Nanobody design against a MaoC family dehydratase

The surface our nanobody covers is a patch of strands and neighbouring loops on a MaoC family dehydratase from a Candidatus Competibacteraceae bacterium. It offers a mix of charged, polar and hydrophobic side chains.

Here is the target: MSRYYFDDLTLGQRFRSEAVHVDESEIIAFARLYDPQSFHTDPELAKQTVFGGLLAPGLYTLCLSFGQWFRLNNWESFGSPGLDKLRWIKPLRPGDSLHVETEILSLRASQSKPDRGIVIFRHEAYNQNQELIMTLECTDFVRRRPTPASSGDSTENSTGDHHG

And here is the starting nanobody: DVQLQESGGGLVQAGGSLRLSCAASGSFSNFLVSGWWRQAPGKEREFVARITDRGSTYLADSVKGRFTISIDSAENTLALQMNRLKPEDTAVYYCFAVDFGSYWGQGTQVTVSS

Backbone model:
């Protein structure tokens, strides 16, 4: 599997993950720790709500989506300053499946740190019926392709980015 | 509060083409996802095609290579170009759009005769 350096990425490039099955027991285990509302933890009580059955917490859907992204991702990434524009569009339920489509929105070489670029990208999570479930924007720092080491640097007229 | 209205449906012979259009009271360029679903008699509603606000498209396997989805920003319409139509493409076609809510049109009939 080829690794992608910042220099290998292109604006508008898209990636598609495999689908993952949404498991009821995983929803309940997650919800008990992180969002212990009854319609996320108790299938029988959830049936009696306006939701008509158990739902995944929004944060579970986010984590599941990141799992699919990281299983597919082969970028030389080494950190992220944040997430933006997170929106939950449609609930995820036990028995659904989910996959993620990701698009590069912006590529910008770092001026202060020449070993990296800054990539902004959007995740779109879709269910088995191709309905949008969730979307967000992410920012990653991605390594630039290493340059060969240079032994002679200050002998020429112009600044080079590259020392051989 | 967004209204979607389909047009362009009708009767066509197998192998023919139709172009469906969907008009919106809001701007199609601002929906996160827009698309088309269809429902044949006695069947469940099924996905046909979707397009994002950035122009990325995805089509169901059954129509891939025959149908094209696009947004015309100047006309503020979502279009579905349907080529090489088959009798199994006969259905009511529904326009669909999502921003912070989900919106559906009332549907337009497409009938493909053999």
């Amino acid at each position: 599997m080829s690794r992608y350096y910042f220099d290998d990425l292109t604006l508008g490039q898209r990636f598609r993950s495999e689908a993952v099955h949404v498991d009821e027991s995983e929803i309940i285990a997650f919800a008990r720790l992180y969002d212990p509302q009854s319609f996320h933890t108790d299938p029988e009580l959830a049936k009696q709500t306006v939701f008509g059955g158990l739902l995944a917490p929004g944060l579970y859907t986010l984590c599941l989506s990141f799992g699919q992204w990281f299983r597919l991702n082969n970028w030389e990434s080494f950190g992220s300053p944040g997430l933006d524009k997170l929106r939950w569009i449609k609930p995820l339920r036990p028995g659904d499946s989910l996959h993620v489509e990701t698009e590069i929105l912006s590529l910008r070489a770092s001026q202060s740190k020449p070993d990296r670029g800054i990539v902004i990208f959007r995740h779109e999570a879709y269910n088995q019926n191709q309905e949008l479930i969730m979307t967000l924007e992410c920012t990653d720092f991605v390594r630039r392709r290493p340059t060969p080491a240079s032994s002679g640097d200050s002998t020429e007229n112009s600044t080079g980015d590259h020392h051989g | 509060d967004v209204q979607l209205q389909e047009s362009g449906g009708g009767l066509v012979q197998a192998g023919g083409s139709l172009r469906l259009s969907c008009a919106a009271s809001g701007s199609f360029s601002n929906f996160l996802v827009s698309g088309w679903w269809r429902q044949a008699p006695g069947k469940e509603r099924e996905f046909v095609a979707r397009i994002t606000d950035r122009g990325s498209t995805y089509l169901a396997d059954s129509v891939k290579g025959r149908f094209t989805i696009s947004i015309d920003s100047a006309e503020n319409t979502l279009a579905l170009q349907m080529n090489r139509l088959k009798p199994e493409d006969t259905a009511v076609y529904y326009c669909f759009a999502v921003d912070f809510g989900s919106y559906w049109g009332q549907g337009t009939q497409v009938t493909v005769s053999s």

We number each chain sequentially, without an antibody numbering scheme. Every structure and every change in binding comes from computation, and none has been checked by measurement. Each variant is built on the best design so far, the incumbent, and compared with it. Mutations are always in the binder.

1. Once Val33Thr, Arg50Gln and Tyr58Lys are made, the binder is predicted to grip the target far more loosely than the starting design does. No reliable pose emerges, so we can only ask what is given up. Arg50, in CDR2, forms a salt bridge with the target's Glu101 and hydrogen bonds to its Tyr126 and Gln130. Tyr58 lies against the target's Arg16 and Gln130, and Val33, in CDR1, against its Leu132. Glutamine cannot form that salt bridge, and lysine may be repelled by Arg16.

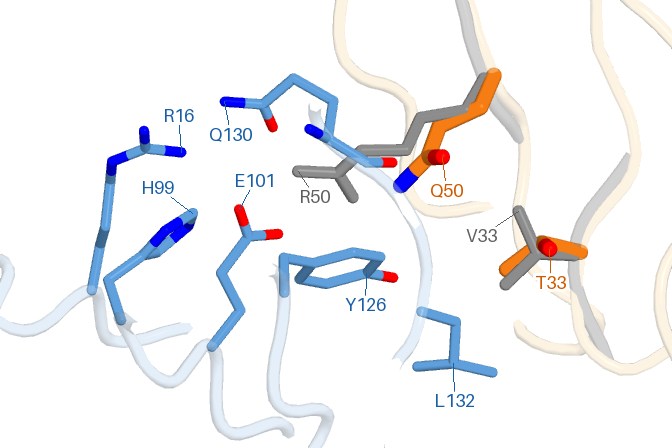
Arg50Gln and Val33Thr, overlaid on the starting pose near the target's Glu101, Tyr126 and Leu132, with old side chains gray, new ones orange and target residues blue. The close-ups each come from a single predicted structure, whose polar contacts are dashed; the text follows the consensus of the predictions, so the two can differ.

2. Under the Leu32Ile, Asp99Arg and Phe100Thr variant, interaction with the target is predicted to be strongly favoured. CDR1 residue 32 moves from the target's Leu132 to its Thr135. In CDR3, residue 100 leaves the target's Arg87, and the unchanged Val98 now packs against the target's Ile89, which residues 99 and 100 only graze. A smaller residue 100 may let the loop settle closer, but we cannot divide the credit. This variant becomes the incumbent.

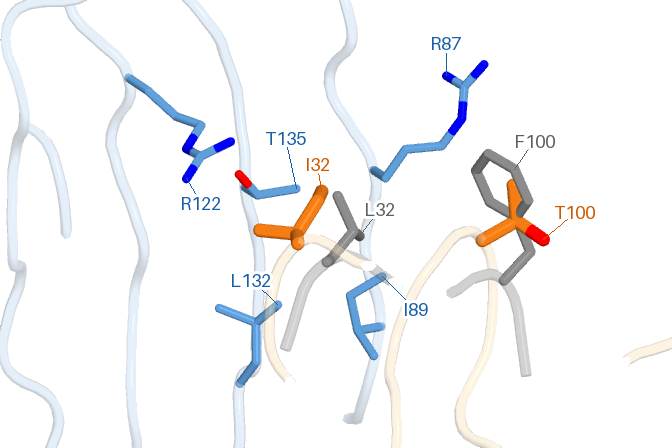
Leu32Ile and Phe100Thr, with the target's Arg87, Ile89, Leu132 and Thr135.

3. Assuming the binder acquires Arg54Gly, Tyr58Lys and Thr100Phe, the modelled complex is far less stable. Its pose is uncertain. In the incumbent, CDR2's Arg54 lies along the target's Glu103 and Leu105 and forms a salt bridge with the glutamate, while glycine has no side chain to offer. Tyr58 also loses its ring, and bulk returns near the target's Ile89.

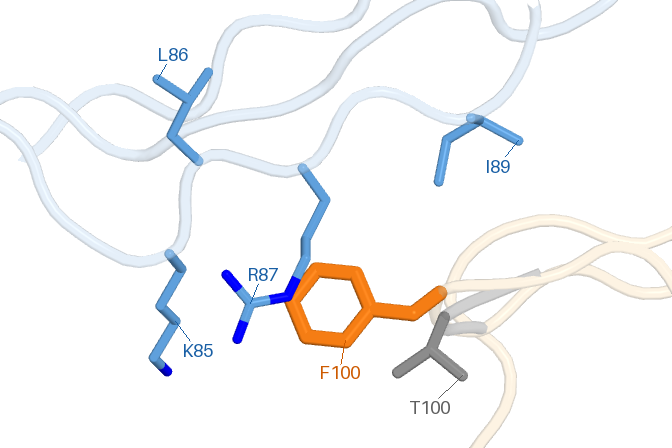
Thr100Phe, overlaid on the incumbent's pose near the target's Arg87 and Ile89.

4. The variant Ile32Val, Arg50Lys and Tyr58Val gives a large predicted loss of affinity. The model cannot place it with confidence. Lysine keeps the charge, but lacks the flat guanidinium group with which arginine can engage the target's Glu101, Tyr126 and Gln130 together. Both valines also shorten side chains that were touching the target.

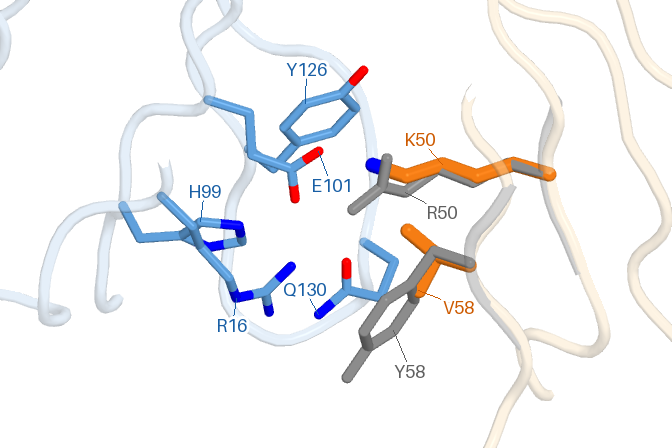
Arg50Lys and Tyr58Val, overlaid on the incumbent's pose near the target's Arg16, Glu101 and Gln130.

5. With Arg50Val and Thr52Phe, we expect a far looser grip than the incumbent's. We get no dependable pose. Valine can make none of Arg50's polar bonds. Thr52, in CDR2, sits just at the edge of contact with the target's Arg14, Arg122, Glu124 and Tyr126, and a ring may crowd that largely charged spot.

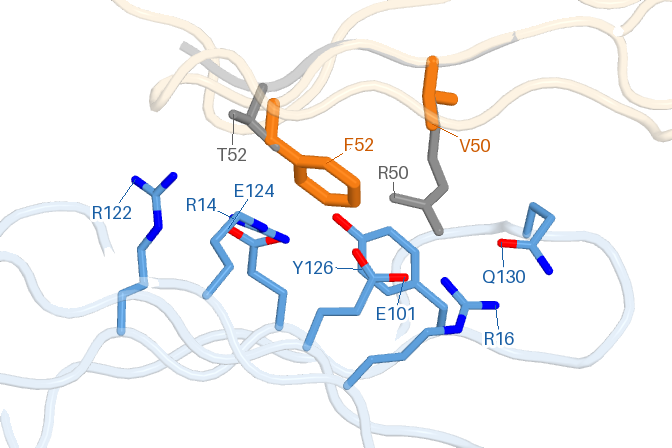
Arg50Val and Thr52Phe, overlaid on the incumbent's pose near the target's Glu101, Arg122, Glu124 and Tyr126.

6. Under Arg54Glu, Tyr58Phe and Thr100Ser, binding is predicted to be strongly disfavoured. The pose is unresolved. The latter two mutations remove only a hydroxyl and a methyl, so the likeliest cause is the charge reversal, which puts an acid where a base paired with the target's Glu103.

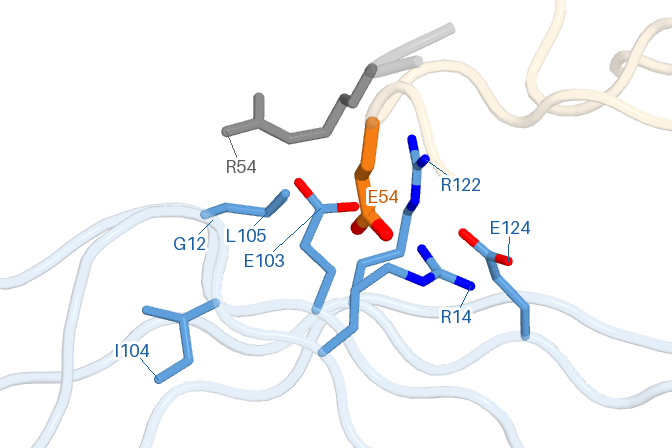
Arg54Glu, overlaid on the incumbent's pose near the target's Glu103 and Leu105.

7. If the binder takes on Tyr58Trp, Thr100Leu and Ser102Ile, the computed complex is much less stable. No trustworthy pose results. Tryptophan may not fit where tyrosine meets the target's Arg16 and Gln130. The two CDR3 residues only brushed the target's Ile89, and larger hydrophobic ones bring no evident reward.

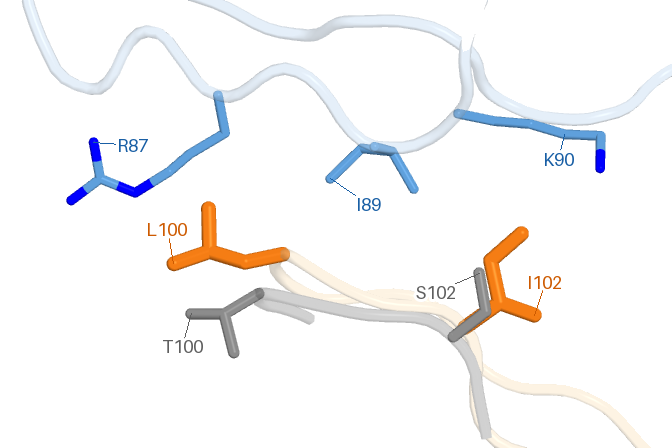
Thr100Leu and Ser102Ile, overlaid on the incumbent's pose near the target's Arg87, Ile89 and Lys90.

8. For Ile32Val with Arg54Ser, the prediction is a large drop in affinity. Here we can see new contacts. Val32 touches the target's Arg122 instead of its Thr135. Ser54 hydrogen bonds to the target's Glu103, but the salt bridge and the packing on its Leu105 are gone. A short polar residue seems a poor substitute for a long charged one, though the valine may share the blame.

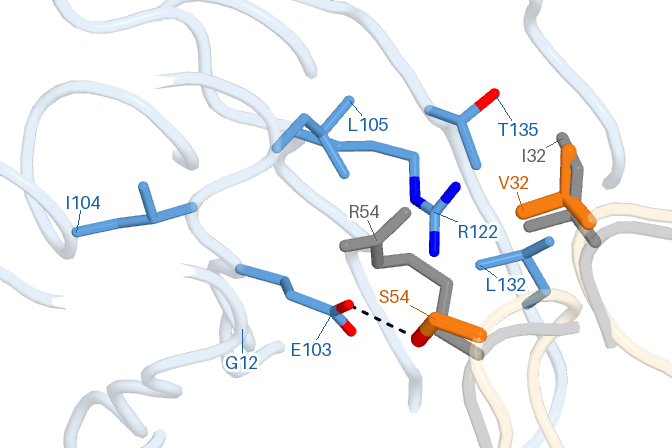
Arg54Ser and Ile32Val, with the target's Glu103, Leu105, Arg122 and Thr135.

9. Once Thr52Tyr and Thr100Met are made, the predicted grip is far weaker than the incumbent's. The placement is unreliable. Neither threonine made much contact, so growth is the more plausible problem, especially a ring at 52 beside the target's Arg122, Glu124 and Tyr126.

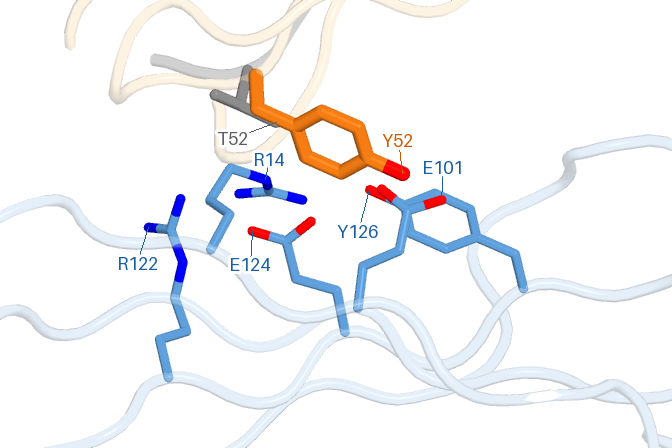
Thr52Tyr, overlaid on the incumbent's pose near the target's Arg122, Glu124 and Tyr126.

10. Under Arg50Pro, Arg54Gln and Ser102Thr, the modelled interaction is heavily disfavoured. No clear pose is found. The salt bridges to the target's Glu101 and Glu103 are both forfeited, and proline may distort the backbone at the start of CDR2. Ser102, at the margin by the target's Ile89, probably matters less.

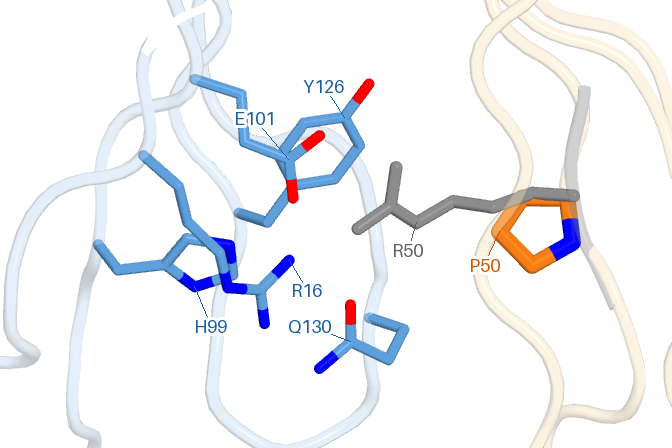
Arg50Pro, overlaid on the incumbent's pose near the target's Glu101, Tyr126 and Gln130.

11. Assuming the binder acquires Val33Ser and Val98Ala, the complex is predicted to be more stable. The incumbent's Val33 rests on the target's Tyr126, and its Val98 on the target's Ile89 and Leu132. Both smaller replacements pack on Leu132, and Ile32 joins them. The framework's Trp37 trades packing on the target's Asn129 for a hydrogen bond to that residue's backbone, and gains contact with the target's Gln130. Trimming the pair may let this loop of the target sit more snugly. This variant is our new incumbent.

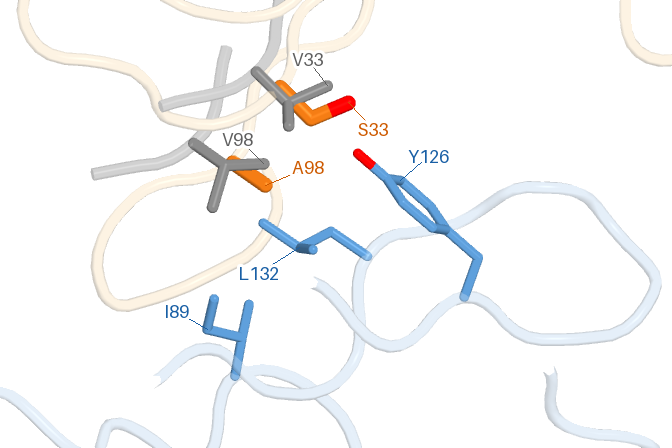
Val98Ala and Val33Ser, with the target's Ile89, Tyr126 and Leu132.

12. The variant Ser33Thr, Ser56Arg and Arg99Tyr brings a large predicted loss of affinity. Yet Thr33 keeps the target's Leu132 and adds a hydrogen bond to its Tyr126. In CDR2, Arg56 keeps serine's packing on the target's Arg14, and adds a salt bridge to its Glu103 and a hydrogen bond to its Gly12 backbone. Residue 99 still only skims the target's Ile89. Ile32 does lose the target's Thr135, but the contacts do not readily explain so large a fall.

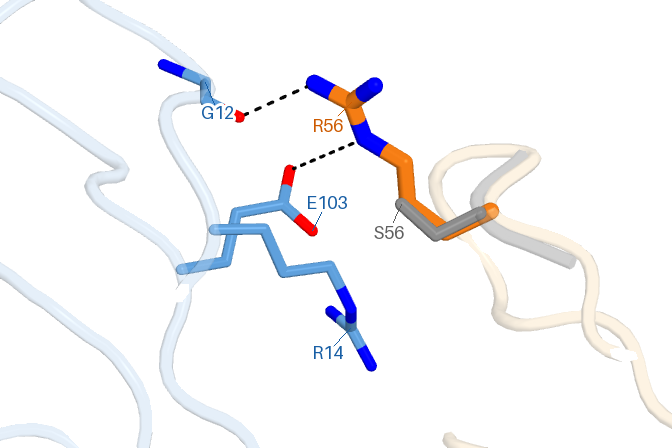
Ser56Arg, with the target's Gly12, Arg14 and Glu103.

13. With Ile32Phe, Ala98Thr and Thr100Ser in place, the binder is expected to hold far more loosely. Its pose is doubtful. The incumbent's Ile32 fits among the target's Arg122, Leu132 and Thr135, and Ala98 also meets Leu132, so enlarging both may overfill the space. Thr100 had only a glancing approach to the target's Trp88 and Ile89.

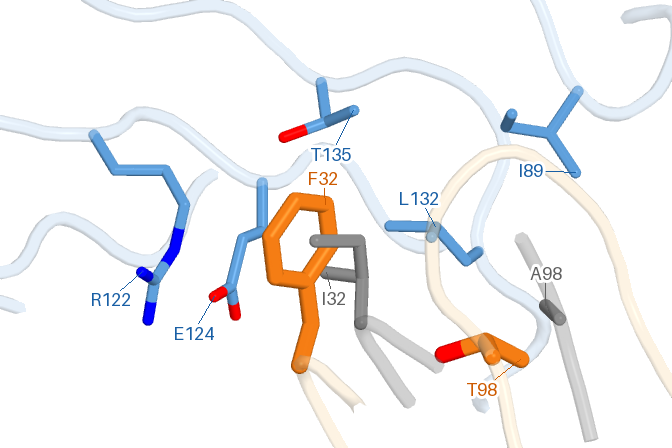
Ile32Phe and Ala98Thr, with the target's Arg122, Leu132 and Thr135.

14. Under Ser33Met and Gly101Glu, interaction is predicted to be disfavoured. Methionine packs on the target's Leu132 as serine did, and CDR3 residue 101 stays at the fringe of the target's Ile89. The contacts leave the loss unexplained, though extra bulk or the loss of glycine's flexibility could contribute.

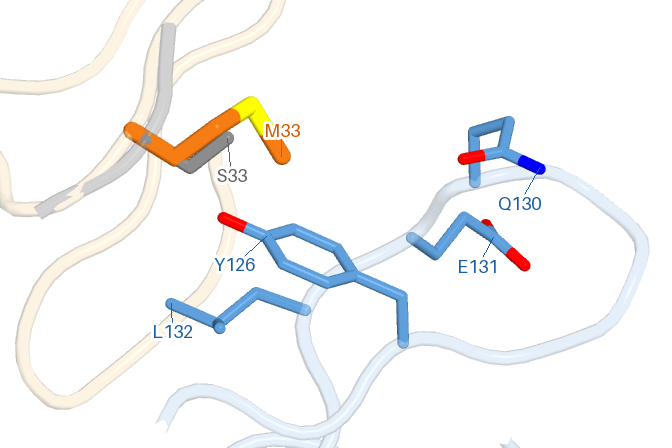
Ser33Met, with the target's Tyr126, Gln130 and Leu132.

15. If the binder takes on Arg50Leu and Asp53Tyr, the computed complex is far less stable. It has no convincing pose. Asp53, in CDR2, pairs with the target's Arg122, and Arg50 with its Glu101, so two salt bridges are exchanged for uncharged side chains that can form neither.

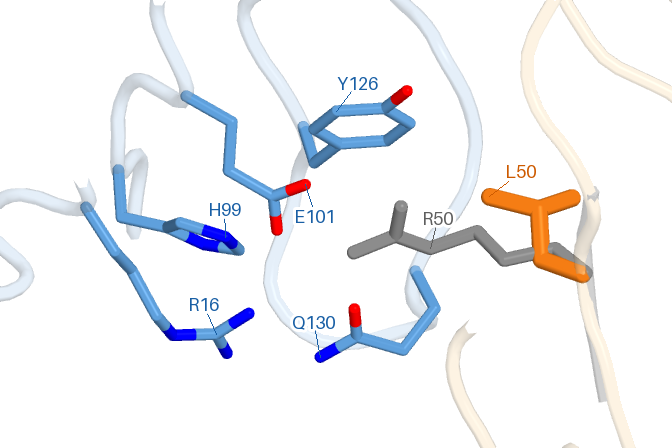
Arg50Leu, overlaid on the incumbent's pose near the target's Glu101, Tyr126 and Gln130.

16. The variant Arg50Lys, Arg54Tyr and Ala98Phe gives a steep predicted loss of affinity. The model settles on no firm pose. Lysine probably cannot reproduce Arg50's hydrogen bonds, tyrosine offers no charge to the target's Glu103, and phenylalanine may collide with its Leu132.

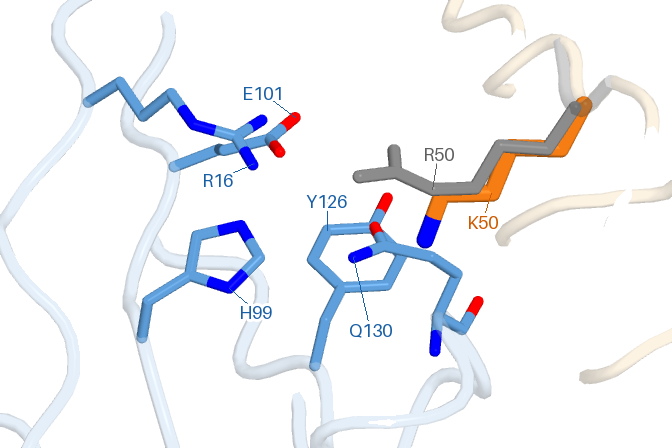
Arg50Lys, overlaid on the incumbent's pose near the target's Glu101, Tyr126 and Gln130.

The best design overall is variant 11, which carries Leu32Ile, Val33Ser, Val98Ala, Asp99Arg and Phe100Thr. It is predicted to bind far better than the start, with a confidently modelled interface.

Its sequence is: DVQLQESGGGLVQAGGSLRLSCAASGSFSNFISSGWWRQAPGKEREFVARITDRGSTYLADSVKGRFTISIDSAENTLALQMNRLKPEDTAVYYCFAARTGSYWGQGTQVTVSS

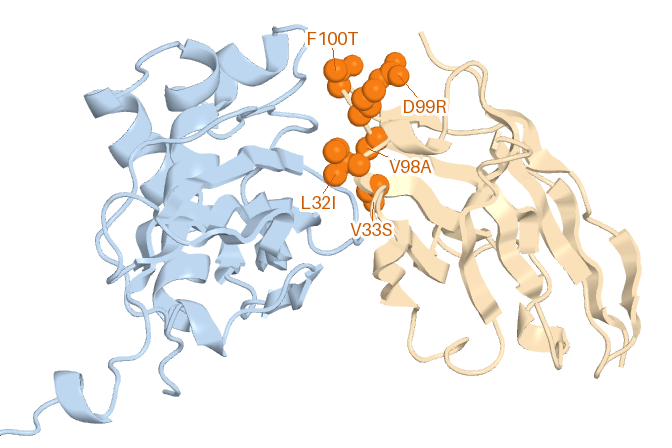
The whole final complex, with the target pale blue, the binder pale orange and side chains that differ from the start as orange spheres.

So what does this target want? Every variant changes several residues, so our position-by-position reading is an inference. The predictions favour a CDR2 that matches the target's charges: Arg50 to its Glu101, Asp53 to its Arg122 and Arg54 to its Glu103. Arg50 also supplies hydrogen bonds, and is retained despite the target's Arg16 nearby. Beside these, the binder's Tyr58 and its untested framework residues Trp37 and Phe47 pack around the target's Gln130.

Around the target's Leu132, the predictions favour isoleucine at binder position 32 and small side chains at 33 and 98, together with Arg99 and a compact Thr100 at the edge of the site. They argue against replacing Arg50, even with lysine, against replacing Arg54 or Tyr58, and against rings at 52 or added bulk in CDR3. And extra contacts alone are no reason to expect tighter binding.